An arginine on a strand of the urease accessory protein UreE offers a binder two things at once: a positive charge to pair with and a long side chain to lie against. Around it are more arginines, a lysine, a glutamate and some hydrophobic side chains. Here an 82-residue helical minibinder is varied against that site. Every structure and every effect on binding below is a computer prediction, and none is measured.

The target sequence is: MLKLTERLGPIETARASDTLTLPFESRTRGRLKATSDGGRELGLFLDRGSVLRDGDGLRAESGEIVMVQAADEPVVTAWVGAGLPLARLAYHLGNRHVQLALGENERGGFVRFPPDHVLEELAERLGARLERHVAPFDPEPGAYGAAGHHHGHDHVH

The starting binder is: SNRGYTREQSLAASRALLEETRRLLAENAGNPELAGEIAENIENAEKELRRLEADPGSTAAEADALLDQVEFFFKEFQKEAQ

The two are predicted to dock like this:
């Protein structure tokens, strides 16, 4: 078992000898048994900390580097116009204290979330077009922060 | 895992091992960092356990995967506590 103990943050692909493709829920864990994309058994032994993001490196005790990739998983993408429409959609959905991914491209602005009937209905009422599909889910940091002043999101650390 | 367990056997084993992990948590209450990590892993595993229990479509493979994770972190925390 390759023992991964150090978060490196974003790395260049060339630094990694292997990859680990995980859905979002698994990327929140500091203790995880997994199989690399190359077929190696891995153990994550990370201190409590930030969520693993697409493109983050993990260093093993051996010195080997594995790159984290966000797996495709069931999501809803709510499309609106970029700018103020996106800001309004994100504001109203975010008031529900849920994890949201945000982005924009040539098609417009979007908010993305795991399938949820309540969020889907709200997004449609706010003028979004919904796409139900599989894609990476990499939500905004701090969108779900721990309760109370102690959680390591926005005001102390 | 390839234990040959039914879905129900794997879920029951996960529940029993989570109870053992709760005992480990209590034994380590004097180490806040370790206790916090143990408690977080129990919470995450219990959430998944309840999801699988509530989903009649969940599979033996999904239940085995949960049991693998609970075995993994229990063994590792048990070592760290020694």

That arginine is the target's R31, and the binder meets it with helices 2 and 3. Each trial alters the best design so far, initially the starting binder, and substitutions are kept only when they rank better.

What happens with F72L and E80R, both on helix 3? The binder's F72 nestles among target residues M1, R31, L32, K33, G43 and F45, while its E80 forms a salt bridge with R31. The pair ranks far worse, and no reliable pose emerges. Losing the ring and aiming a positive charge at an arginine could both contribute.

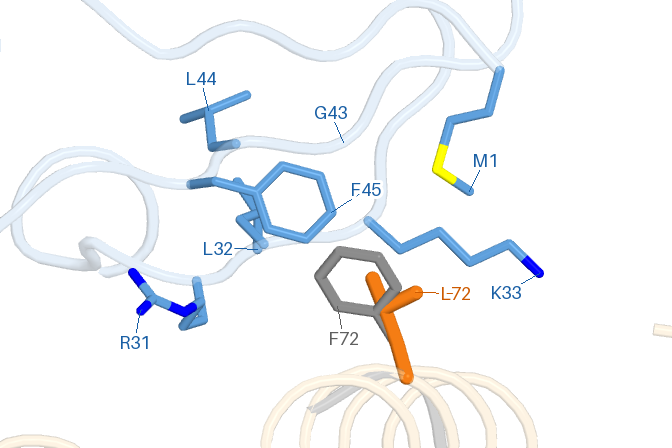
F72L beside target R31, L32, K33 and F45, with the old side chain gray, the new one orange and the target's residues blue. These views use one predicted model apiece and draw its polar contacts as dashes; only those that persist from model to model count as bonds in the text.

Does E43R, a charge reversal on helix 2, matter? The original glutamate has no lasting contact with the target. The ranking hardly moves. The arginine only grazes target H151, and although binder N44 gains a hydrogen bond to target R29, position 43 seems peripheral.

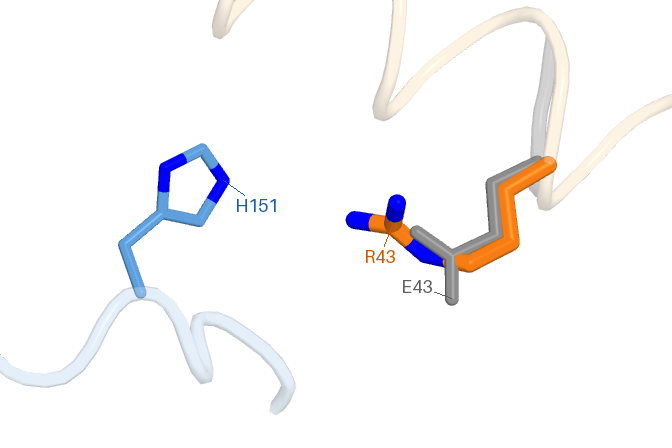
E43R near target H151.

How do Q69D and E80Q fare together? On helix 3, Q69 rests against target K33 and hydrogen-bonds to its backbone, while E80 pairs with target R31. The combination is predicted to be severely damaging, and the binder's placement becomes uncertain. Aspartate is shorter than glutamine and lacks its hydrogen-bond donor, and a neutral residue at 80 cannot form a salt bridge, so either may be responsible.

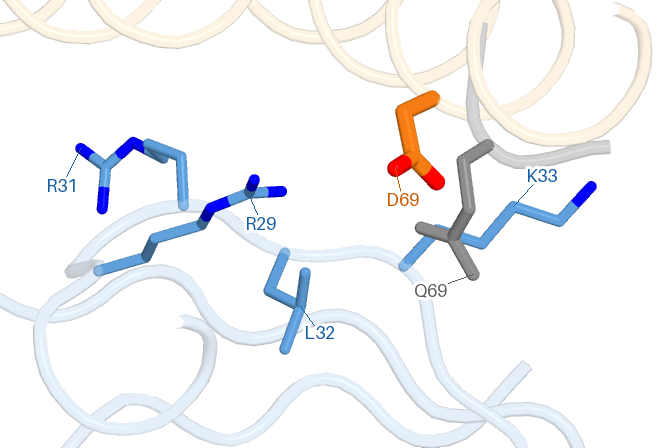
Q69D with target R29, R31, L32 and K33.

What about E37S with F77I? E37, on helix 2, forms a salt bridge with target R31 and lies against R48, near the like-charged D47. F77, on helix 3, leans on R31 too. This variant is expected to be a much weaker binder. It has no dependable pose, perhaps because both substitutions take support away from the same arginine.

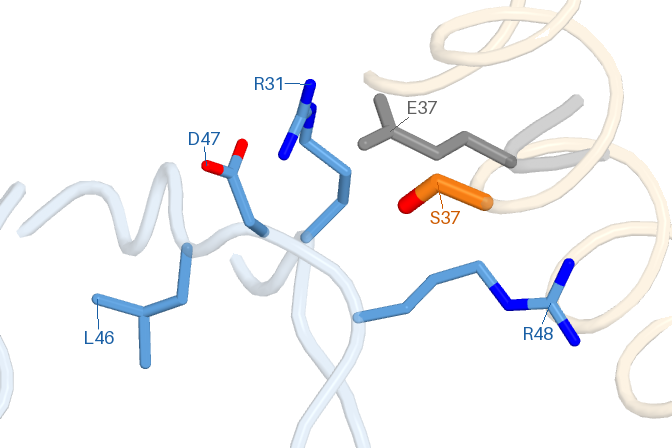
E37S with target R31, L46, D47 and R48.

Where do N41E and F72Q lead? N41 on helix 2 touches target R31, and F72 fills the patch around target L32 and F45. The design ranks far worse, with no clear way of docking. A polar amide may suit that patch poorly, though the new glutamate could share the blame.

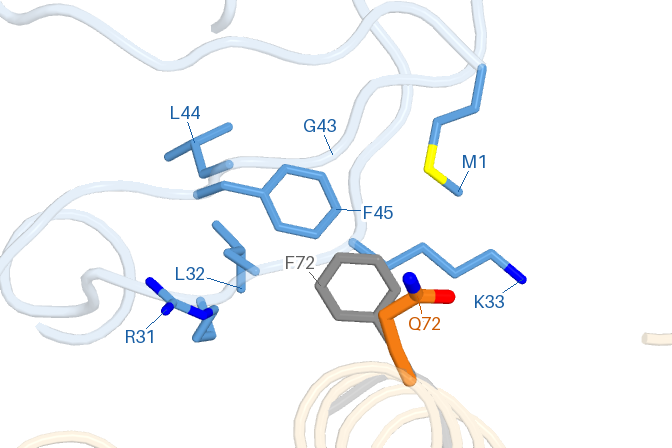
F72Q among target M1, R31, L32, K33 and F45.

What does F72K do alone? It replaces the ring that sits against target M1, L32, K33 and F45. The substitution is predicted to impair binding greatly, leaving no trustworthy pose. Position 72 therefore matters in its own right, and a positive charge is probably unwelcome among hydrophobic groups flanked by the target's R31 and K33.

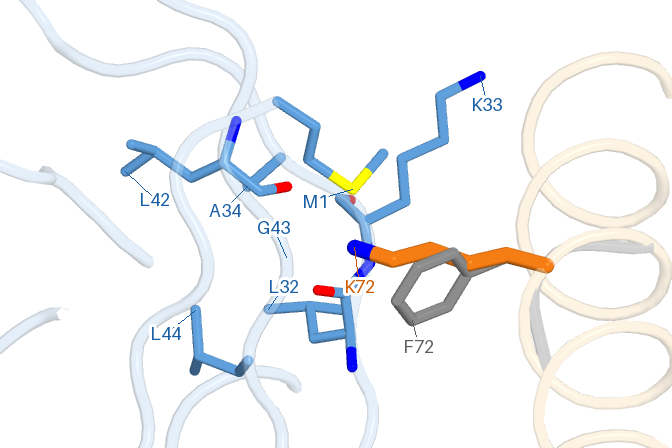
F72K near target M1, L32, K33 and G43.

Does adding a side chain with G36I make a difference? This helix 2 glycine only brushes target R48. The variant ranks about level with the starting binder. Isoleucine settles against R48, and binder E33 no longer sits near the like-charged target D47, but neither change brings a clear benefit.

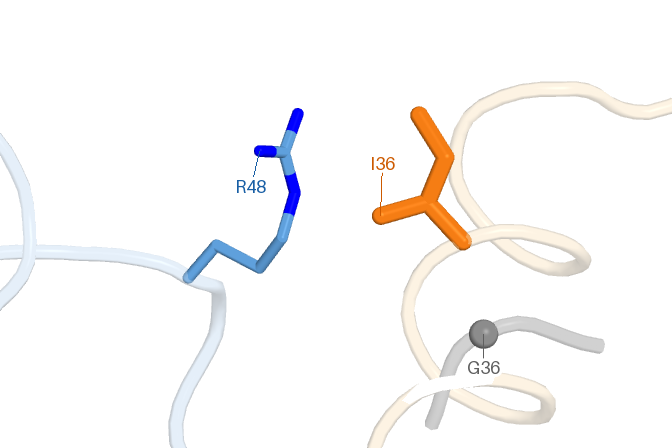
G36I next to target R48.

How does methionine compare with phenylalanine in F72M? The ring being replaced spans the target patch from M1 to F45. The variant ranks worse, though less drastically than with lysine, and its pose is unresolved. Methionine plausibly keeps some hydrophobic contact without matching a broad, rigid ring.

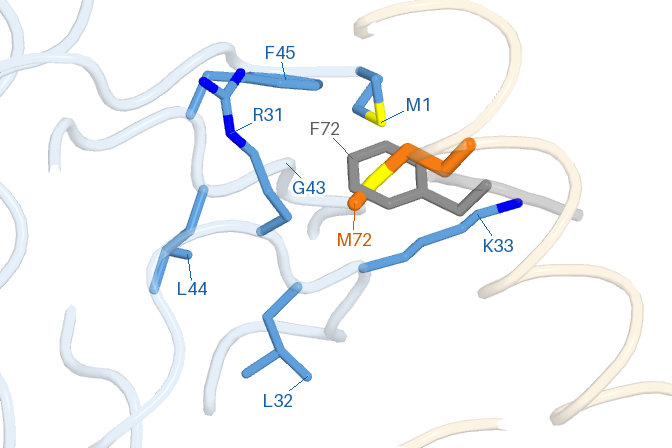
F72M among target M1, R31, L32, K33 and F45.

What if F72L comes with E80K? Again the original residues are the ring beside target F45 and the acid paired with target R31. The predicted damage is large, and the binder cannot be placed with confidence. Lysine, like arginine, probably repels R31, but its effect cannot be separated from leucine's.

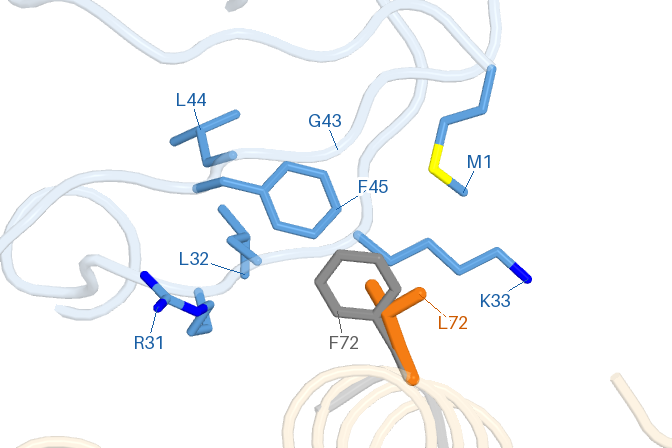
F72L with target M1, R31, L32, K33 and F45.

Is the interface sensitive to Y5R? This tyrosine lies in a binder loop and makes no regular contact with the target. The substitution is predicted to be tolerated, with no real gain. The arginine stays clear of the target too, which likely explains the result, although binder N41 loses its touch on target R31 and binder E33 moves away from target D47.

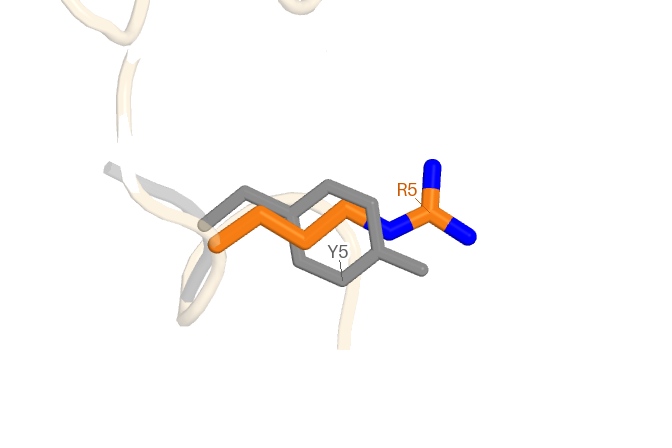
Y5R, with no target residue close enough to draw.

What does the longer, flexible side chain of G36M do? It replaces the glycine at the fringe of target R48. Predicted binding is essentially unchanged. Like isoleucine, methionine lies against R48 while binder E33 parts from target D47, suggesting that extra packing here is worth little.

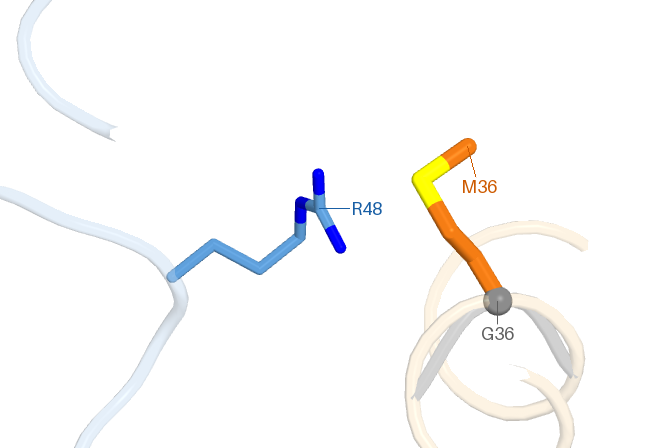
G36M next to target R48.

How does the site respond to Q69Y? The glutamine holds target K33 through packing and a hydrogen bond to its backbone. The design ranks about the same. The pose shifts, bringing tyrosine against target R29, and binder N41 and N44 gain hydrogen bonds to the backbones of target R31 and T28. These may offset the losses, which include the salt bridge from binder E40 to target R48.

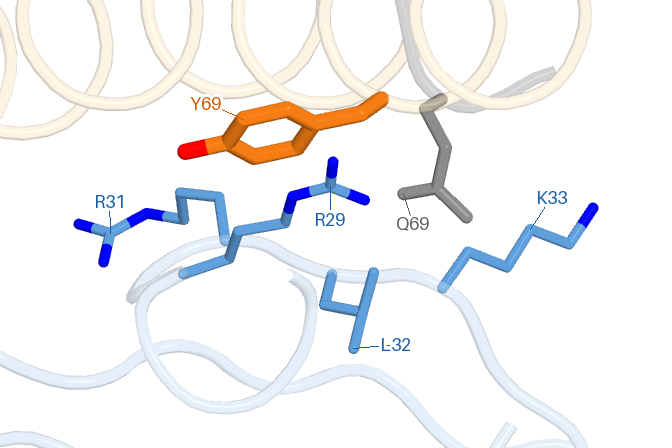
Q69Y with target R29, R31, L32 and K33.

And F72A? Here a methyl group stands in for the side chain that reaches target M1, L32, K33 and F45. A far weaker binder is expected, and no convincing pose is found. Since alanine adds no charge and suits a helix, lost packing is the simplest explanation.

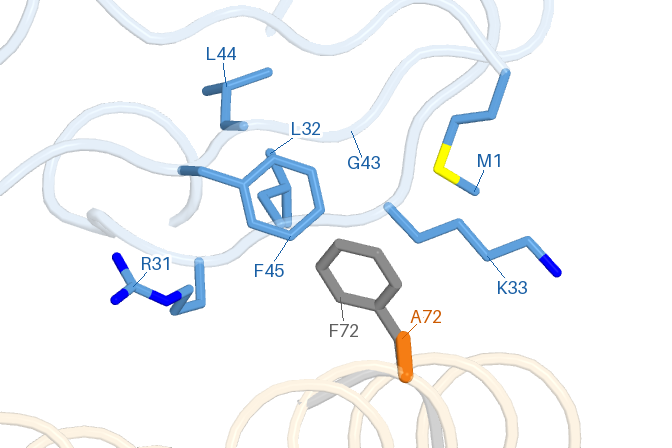
F72A facing target M1, R31, L32, K33 and F45.

What comes of pairing E40D with F77Y? E40 on helix 2 makes a salt bridge with target R48, and F77 lies against target R31. The pair ranks worse. Both new residues keep those contacts, but the pose shifts and binder N41 comes away from R31. The shorter acid or the added hydroxyl may disturb the fit; the contacts do not say which.

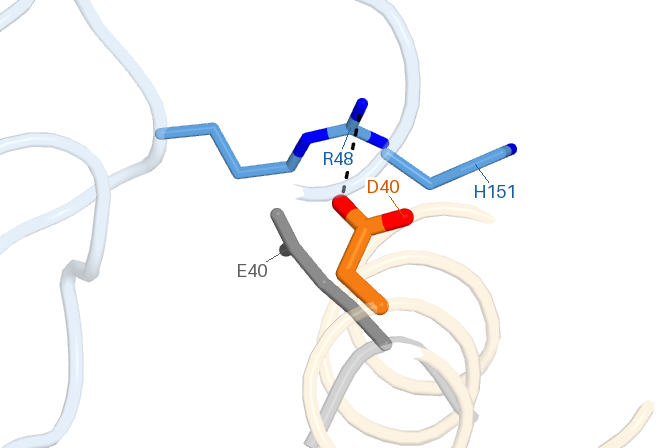
E40D with target R48 and H151.

What is the effect of A45D? This alanine on helix 2 has no consistent partner on the target. The substitution is predicted to improve binding, and it is carried forward in the best design so far. Aspartate forms a salt bridge with target R29. Binder K47 also pairs with target E25, and binder F73 meets target R31 and L32, while N41 and Q69 lose some packing. Giving R29 an opposite charge probably helps seat both helices.

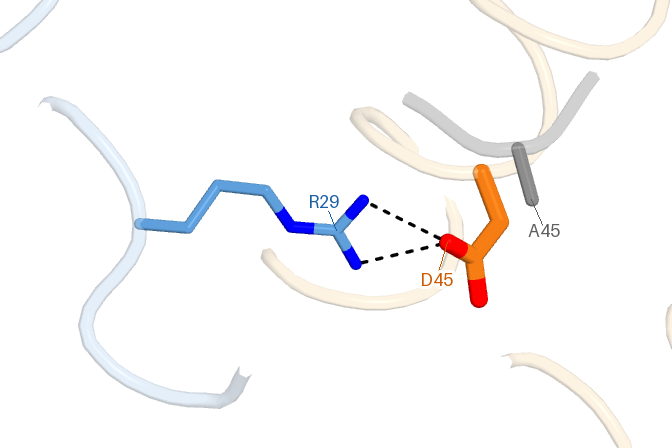
A45D beside target R29.

With D45 in place, what does E80L do? The glutamate on helix 3 still forms its salt bridge with target R31. The variant ranks far worse than the best design so far. Leucine finds no stable contact, and binder E37 stops resting on target R48. This single substitution points to the charge pair with R31 as a major support.

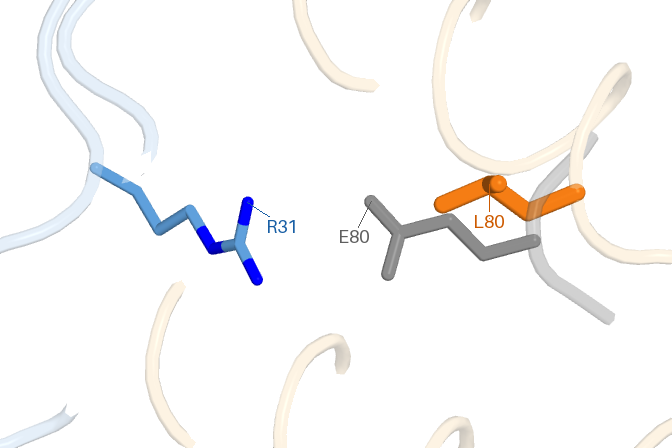
E80L beside target R31.

How do E40P and F72V play out? In the current design, E40 lightly touches target T28 and R48, and F72 sits against target M1, K33 and F45. Together they are predicted to impair binding severely, and the pose is left in doubt. Proline may distort helix 2, and valine may be too small for the patch.

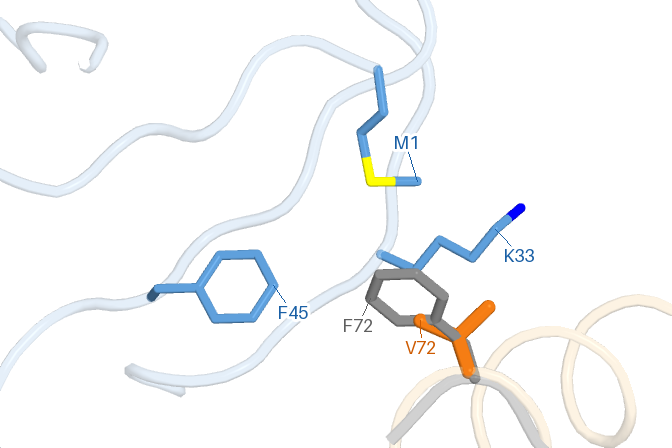
F72V with target M1, K33 and F45.

What happens when E43R is combined with N44F on helix 2? E43 has no settled contact, whereas N44 lies against target R29. The pair ranks far better, and both substitutions are kept. Phenylalanine rests on target E25 and R29, while the new arginine finds no steady partner. Binder N41 gains a hydrogen bond to the backbone of target R31, and Q69 again packs against target K33. E43R alone made little difference in the starting binder, so the ring is the likelier cause, perhaps by covering the nonpolar stems of side chains already held in salt bridges.

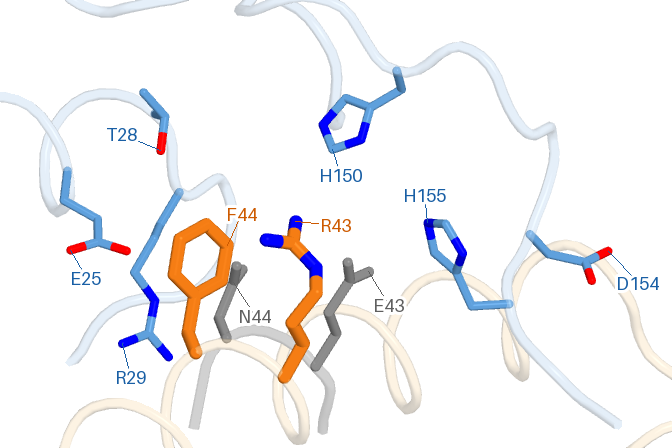
N44F and E43R with target E25, T28, R29 and H150.

The best design overall carries E43R, N44F and A45D, ranks far better than the start and has a confidently predicted interface: SNRGYTREQSLAASRALLEETRRLLAENAGNPELAGEIAENIRFDEKELRRLEADPGSTAAEADALLDQVEFFFKEFQKEAQ

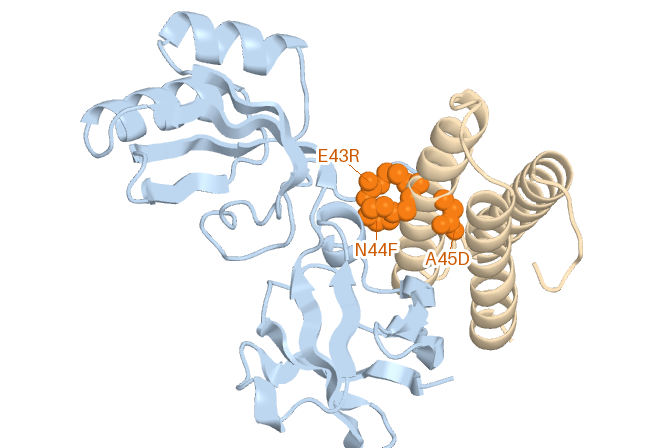
The final complex, with the target pale blue, the binder pale orange and the side chains that differ from the start as orange spheres.

So what does this face of UreE want? The predictions favor acids facing its arginines, with aromatic rings packed alongside. On helix 3, that means glutamate at 80 for target R31 and phenylalanine at 72 for target M1, K33 and F45, supported in the model by binder F73, E76 and Q69. On helix 2, they favor aspartate at 45 for target R29 and, most likely, phenylalanine at 44 across target E25 and R29. Binder K47 and E37 add modelled salt bridges to target E25 and R48, respectively, and N41 bonds to the target's backbone.

The predictions argue against trading the ring at 72 for a small, charged or flexible side chain, and against giving up the acid at 80. Substitutions at 37, 40, 41 and 77 call for caution, though they appear only in pairs. Bulk at 36, tyrosine at 69 and arginine at 5 or 43 are each predicted to be tolerated, but offer little on their own.